Researcher: What surface does the binder cover on this SpoVG-like protein from Candidatus Deianiraea vastatrix?

The target sequence is: MNDYVTEINIEIVKPQNGLIGFANIVIEGNIYLFGIAIYKKLNAEGYRLLYPKKNGFSLFHPINKETSIAIEEAIFSKLKSVINKSCEGYDRYNSDNNSSL

The starting 85-residue minibinder is: SHELIEFFNEQFGGVQASYLKELFKEFIKKLKKAKSEKEIEELTKKFTKLMYEAAEEINEKVGYYVISDDEVDILIERALYYFLN

Modeller: It covers strands carrying target Tyr39, Arg48 and Leu50, loops around target Asn17, Leu42, Gly56 and Ile63, and part of a helix. The binder meets them with its first helix, its fourth helix and nearby loops. All structures and binding outcomes here are computed, and however credible they look, none is measured.

Researcher: The first step is I74Q. Binder Ile74, in the fourth helix, rests against target Tyr39, Arg48 and Leu50. What happens?

Modeller: It underperforms the starting design in silico by a wide margin, and no reliable binding pose emerges. Isoleucine probably suits this patch of ring and aliphatic carbon, where glutamine would bury a polar amide.

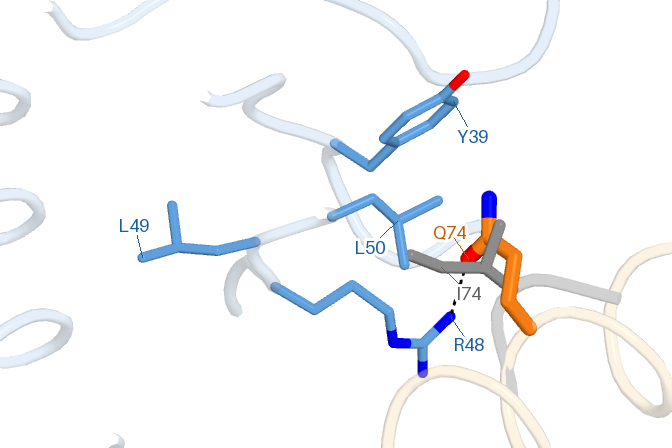
Close-up of I74Q with target Tyr39, Arg48, Leu49 and Leu50, showing the old side chain in gray, the new one in orange and target residues in blue. Only one of the repeated predictions is pictured each time, with dashes for its possible hydrogen bonds; some don't hold up in repeat predictions, and the text doesn't count them.

Researcher: What about I74Q together with F7I and E77W? Binder Phe7, in the first helix, touches target Leu50. Binder Glu77, in the fourth, lies against target Leu42, hydrogen-bonds to its backbone and forms a salt bridge with target Arg48.

Modeller: This also underperforms heavily in silico, with no dependable pose. Tryptophan cannot keep the salt bridge, but I74Q is damaging enough alone that the other mutations cannot be judged.

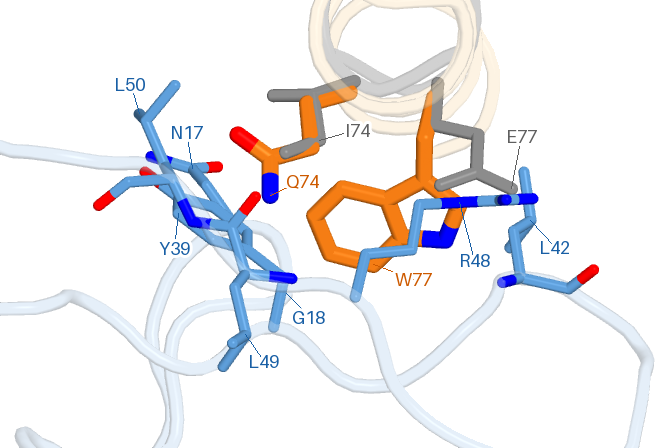
I74Q and E77W, with the variant laid onto the earlier design's pose, near target Tyr39, Leu42, Arg48 and Leu50.

Researcher: Next come F7L, Q11V and G14A. Binder Phe7 and Gln11 both touch target Leu50, while Gly14, in a loop, makes a backbone-to-backbone hydrogen bond with target Gly56.

Modeller: The variant greatly underperforms in silico, and its placement is uncertain. Shorter side chains may fall short of the target leucine, or alanine may strain a loop shaped around glycine. The effects cannot be separated.

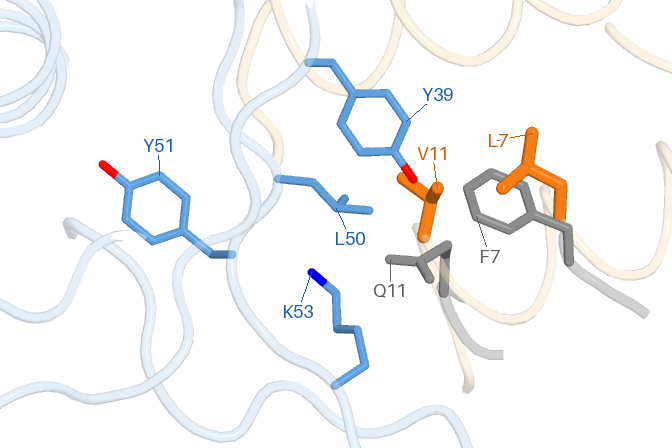
Q11V and F7L beside target Tyr39, Leu50, Tyr51 and Lys53.

Researcher: And F12H, Y64H and E77D? Binder Phe12 only grazes target Gly56, loop residue Tyr64 leans on target Ile63, and Glu77 engages target Leu42 and Arg48.

Modeller: Together they outperform the start in silico, making this the incumbent, the design that further mutations build on. Binder His12 still only grazes the target, His64 touches target His61 as well as Ile63, and Asp77 keeps the glutamate's contacts. The added histidine contact may help, as may a shorter acid with less flexibility to lose, but no mutation can take sole credit.

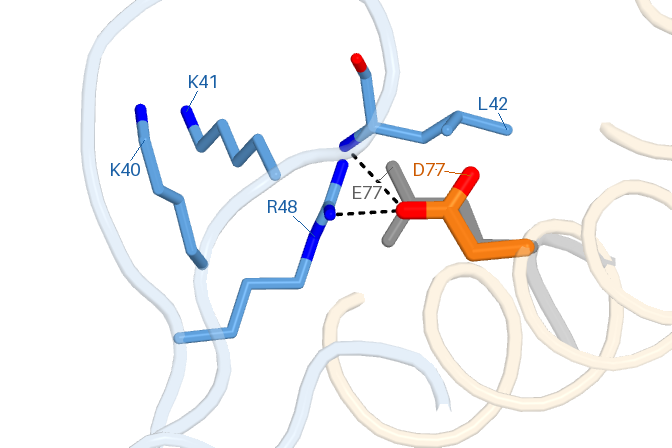
E77D with target Lys40, Lys41, Leu42 and Arg48.

Researcher: How do E10R, Y65K and L80F fare? Binder Glu10 bonds backbone to backbone with target Gly56. Binder Tyr65 touches target Ile63 and Lys65, and its backbone hydrogen-bonds to target His61. Binder Leu80 sits against target Leu42.

Modeller: They underperform the incumbent badly in silico, leaving no trustworthy pose. One possibility is that replacing a broad ring with lysine loses packing and puts like charge near target Lys65, though either other mutation could contribute.

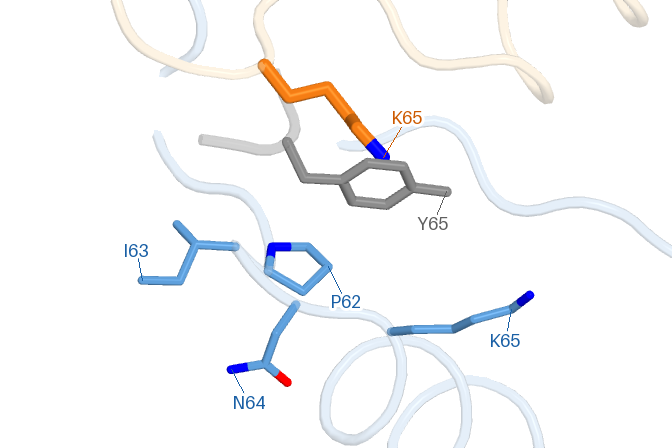
Y65K beside target Pro62, Ile63, Asn64 and Lys65.

Researcher: What does V66L do? Binder Val66, in the loop before the fourth helix, hardly reaches target His61.

Modeller: It outperforms the incumbent in silico and is carried forward. Binder Leu66 now packs against target His61, and the longer side chain probably closes a gap. Its neighbour Tyr65 trades its hydrogen bond to target His61 for a backbone-to-backbone bond with target Ile63 and also touches target Ser68, so the loop's adjustment may be part of the gain.

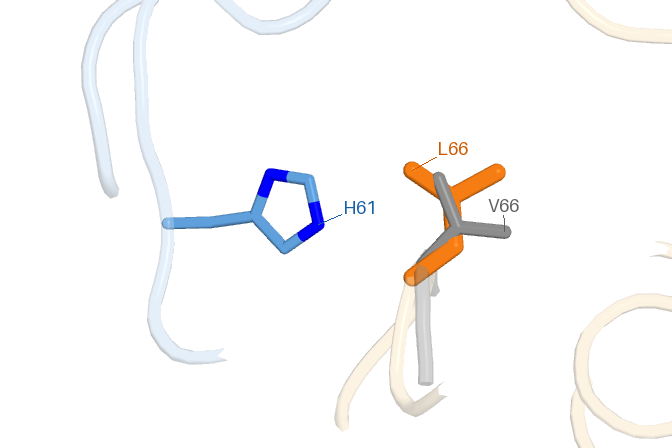
V66L next to target His61.

Researcher: Take R78W, L80K and Y81N, all in the fourth helix. Binder Arg78 touches target Asn17, Leu80 touches target Leu42, and Tyr81 spans target Asn17, Gly18 and Leu42.

Modeller: In silico, the combination underperforms by a long way. Binder Trp78 touches and hydrogen-bonds to target Asn17, but Lys80 merely brushes target Asn43, and Asn81 retains only target Leu42. Binder Asp77 also loses its hydrogen bond to that leucine's backbone. Weaker packing around the leucine probably outweighs the new bond.

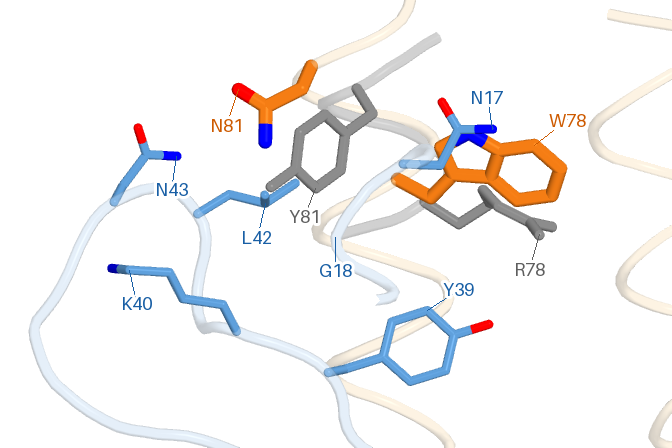
Y81N and R78W near target Asn17, Gly18, Tyr39 and Leu42.

Researcher: What of H64F, E71F and I74L? Binder His64 touches target His61 and Ile63 and hydrogen-bonds to the former. Binder Glu71 lies on target Leu50 and pairs with target Lys53, while Ile74 sits on the strand patch.

Modeller: That set underperforms severely in silico, and the binder has no convincing placement. The phenylalanine side chains can supply neither the hydrogen bond nor the salt bridge, and leucine branches differently from isoleucine. Any of these might explain it.

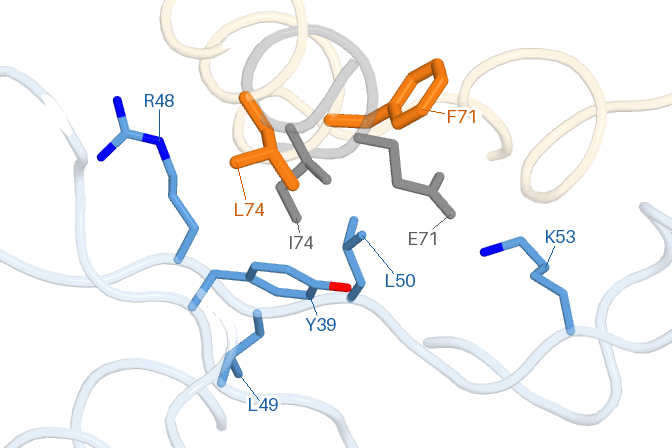
I74L and E71F with target Tyr39, Arg48, Leu50 and Lys53.

Researcher: Now V62I, D70S and R78Q. Binder Val62, in the third helix, has no lasting target contact. Binder Asp70 touches target Arg48, hydrogen-bonds to the backbone of target Leu49 and lies near target Glu72. Binder Arg78 rests on target Asn17.

Modeller: This variant outperforms in silico and becomes the incumbent. Binder Ile62 still makes no consistent contact. Binder Ser70 stays against target Arg48 and hydrogen-bonds to target Glu72, while Gln78 bonds to the backbone of target Asn17. Elsewhere, binder Gln11 reaches target Lys53 and Glu71 bonds to the backbone of target Tyr51, although binder His64 stops packing against target His61, and Tyr65 against target Ile63. Replacing repulsion between acids with a hydrogen bond is a plausible benefit, but D70S is not isolated.

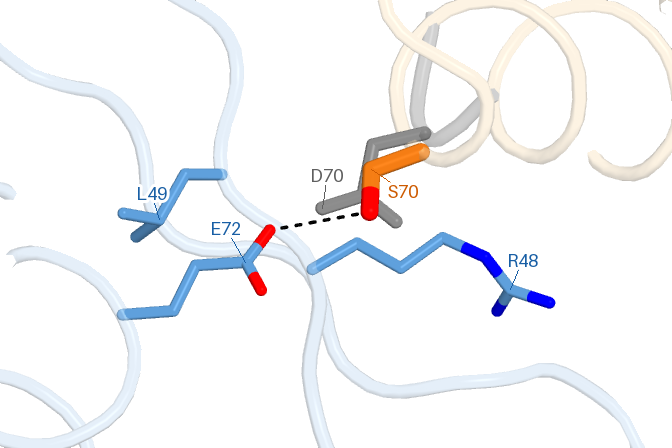
D70S with target Arg48, Leu49 and Glu72.

Researcher: And Y82L? Binder Tyr82, late in the fourth helix, has no persistent contact with the target.

Modeller: It roughly matches the incumbent in silico and is not kept. Binder Leu82 also stays off the interface, which probably explains the indifference. Binder Tyr81 gains a hydrogen bond to the backbone of target Gly18, without evident benefit.

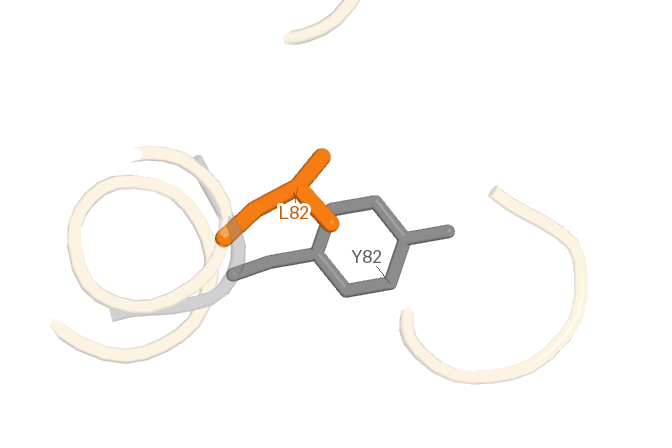
Y82L, with no target residue close enough to be drawn.

Researcher: Consider E71K, L80H and L84A. Binder Glu71 engages target Leu50, Lys53 and the Tyr51 backbone. Binder Leu80 touches target Leu42, which binder Leu84 only skims.

Modeller: These sharply underperform in silico, yielding no reliable pose. The charge reversal could turn attraction to target Lys53 into repulsion, and the other mutations may strip hydrophobic cover from target Leu42.

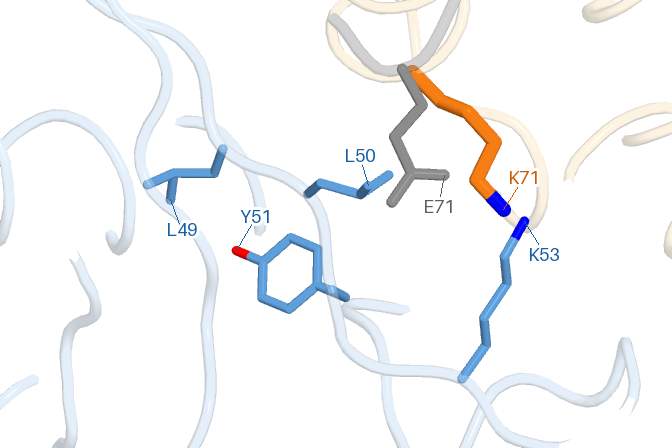
E71K beside target Leu49, Leu50, Tyr51 and Lys53.

Researcher: What about G14R, E71Y and Y81N? Binder Gly14 bonds to target Gly56, Glu71 has those same partners, and Tyr81 covers target Asn17, Gly18 and Leu42.

Modeller: The result is a variant that underperforms greatly in silico. Binder Arg14 has no stable contact. Binder Tyr71 keeps target Leu50 but loses the salt bridge and hydrogen bond, and Asn81 barely reaches target Asn17 and Leu42. The losses may add up across these separate sites.

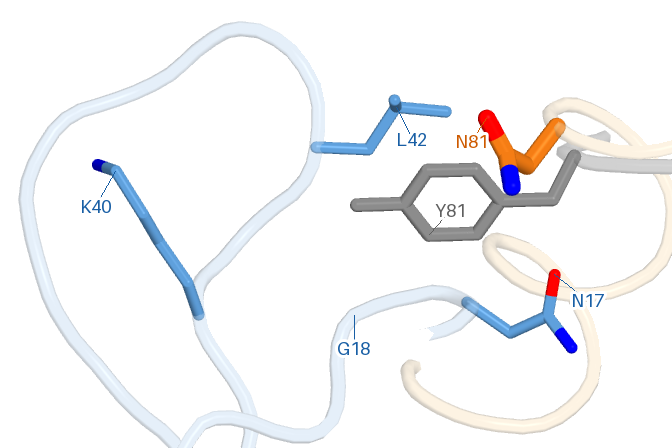
Y81N with target Asn17, Gly18, Lys40 and Leu42.

Researcher: Suppose G14R comes with H64S and L66T. Besides binder Gly14's bond to target Gly56, His64 bonds to target His61 and touches target Ile63, and Leu66 packs against target His61.

Modeller: It underperforms the incumbent in silico by a large margin. Yet binder Arg14 keeps the backbone bond and touches target Gly56 and Phe57. Binder Ser64 and Thr66 both touch target His61, and the serine hydrogen-bonds to it, though it loses target Ile63. Binder Tyr65 regains that isoleucine, and Ser70 bonds to the backbone of target Leu49. These contacts do not explain so large a drop.

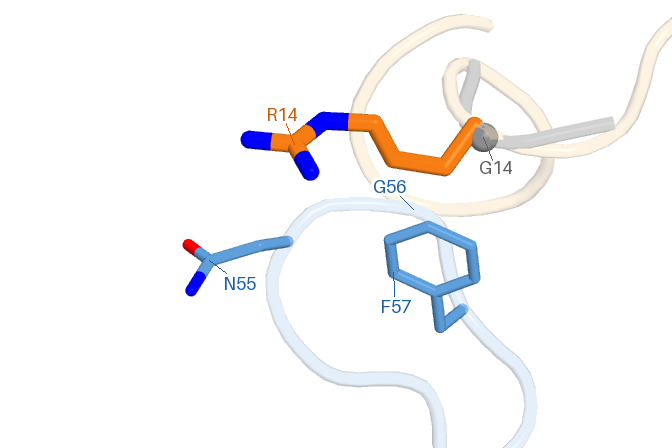
G14R near target Asn55, Gly56 and Phe57.

Researcher: How about G14A, S70L and L80F? Binder Gly14 bonds to target Gly56, Ser70 touches target Arg48 and bonds to target Glu72, and Leu80 meets target Leu42.

Modeller: In silico they underperform drastically, with no credible pose. Leucine cannot replace serine's hydrogen bond and may crowd a charged site. However, G14A and L80F also appear in earlier variants that fare poorly, so the cause is unresolved.

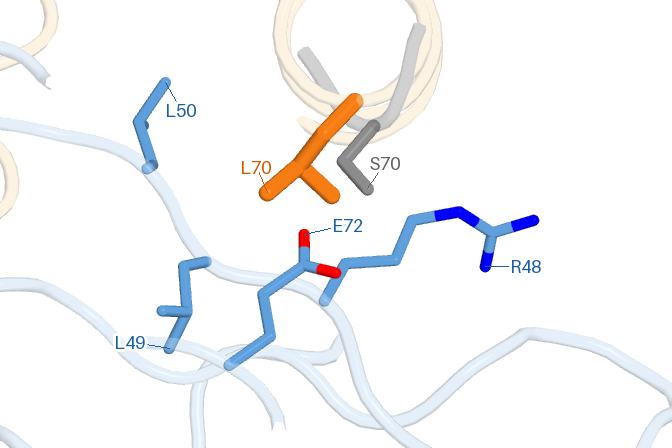
S70L, with the variant laid onto the earlier design's pose, beside target Arg48, Leu49, Leu50 and Glu72.

Researcher: What does Q78Y do alone? Binder Gln78 hydrogen-bonds to the backbone of target Asn17.

Modeller: It underperforms in silico, though less dramatically. Binder Tyr78 lies against target Asn17 without the hydrogen bond, suggesting that a flexible amide suits this loop backbone better than a bulky ring.

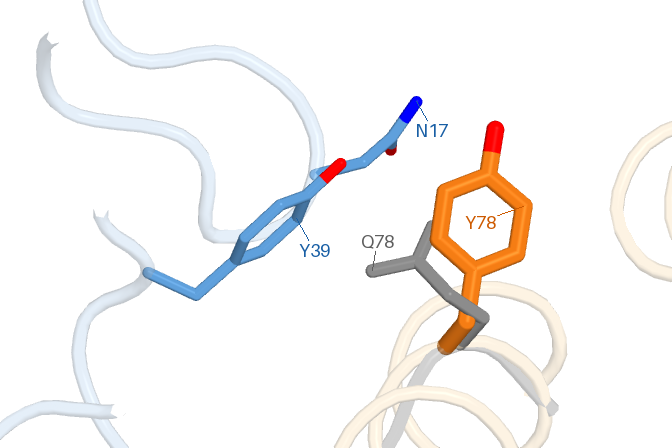
Q78Y with target Asn17 and Tyr39.

Researcher: And E10D? Binder Glu10, in the first helix, bonds through its backbone to target Gly56.

Modeller: It comes out about level in silico, so the incumbent stays. Binder Asp10 keeps the bond, which presumably does not depend on side-chain length.

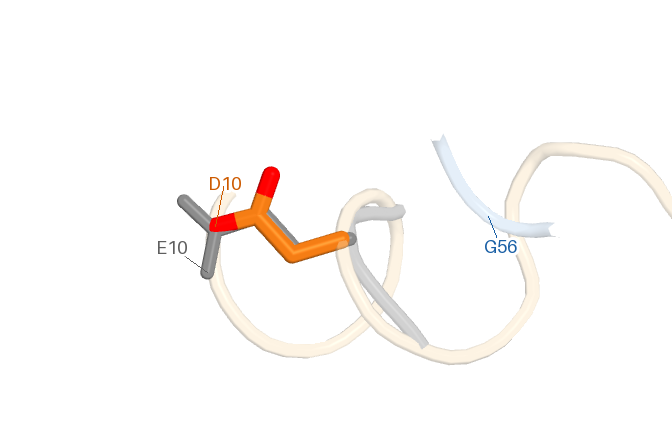
E10D next to target Gly56.

Researcher: What about E10Q, which removes the charge from that same binder residue bonded to target Gly56?

Modeller: It performs much like the incumbent in silico and is not adopted. Binder Gln10 preserves the backbone bond, so the negative charge seems dispensable. That does not establish that arginine is tolerated, since E10R appears only with other mutations.

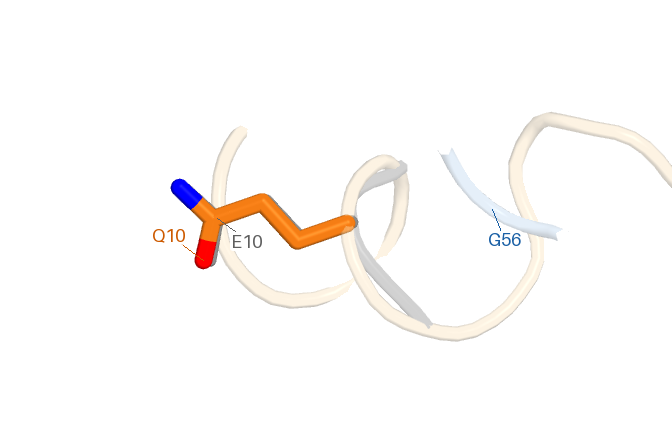
E10Q next to target Gly56.

Researcher: Which design is best overall?

Modeller: The one carrying F12H, V62I, Y64H, V66L, D70S, E77D and R78Q. It far outperforms the start in silico, and its predicted interface is confident.

Its sequence is: SHELIEFFNEQHGGVQASYLKELFKEFIKKLKKAKSEKEIEELTKKFTKLMYEAAEEINEKIGHYLISDSEVDILIDQALYYFLN

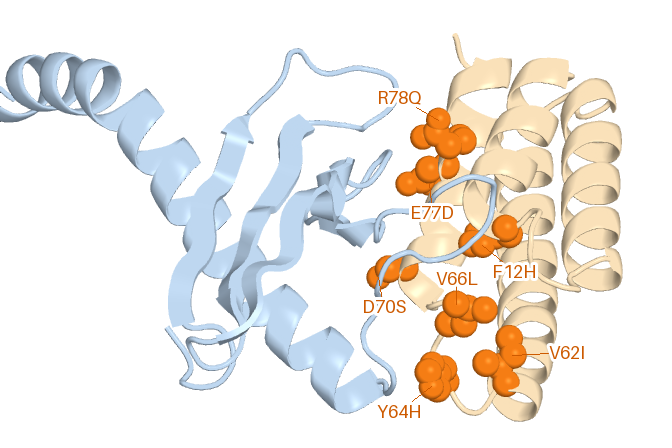
The whole final complex, with the target in pale blue, the binder in pale orange and side chains that differ from the start as orange spheres.

Researcher: So what does this target want from a binder?

Modeller: The predictions favor a hydrophobic centre with well-matched polar groups around it. Binder Ile74 covers target Tyr39, Arg48 and Leu50, with Phe7 and Gln11 also meeting that leucine. Binder Leu80 and Tyr81 cover target Leu42. In the binder's loop, Leu66 reaches target His61, alongside His64 and Tyr65.

They also favor acids at binder positions 73 and 77 for target Arg48, and at 71 for target Lys53. A small neutral donor at binder position 70 suits target Glu72, and glutamine at 78 suits the target Asn17 backbone. Binder Glu10 and Gly14 hold target Gly56 through their backbones, with some side-chain freedom at 10, as there is at the non-contacting position 82.

The clearest things to avoid are glutamine at binder position 74 and tyrosine at 78, each unfavorable alone. Replacing binder Gly14, Glu71, Leu80 or Tyr81 also looks risky in the predictions, though that evidence comes only from combined mutations.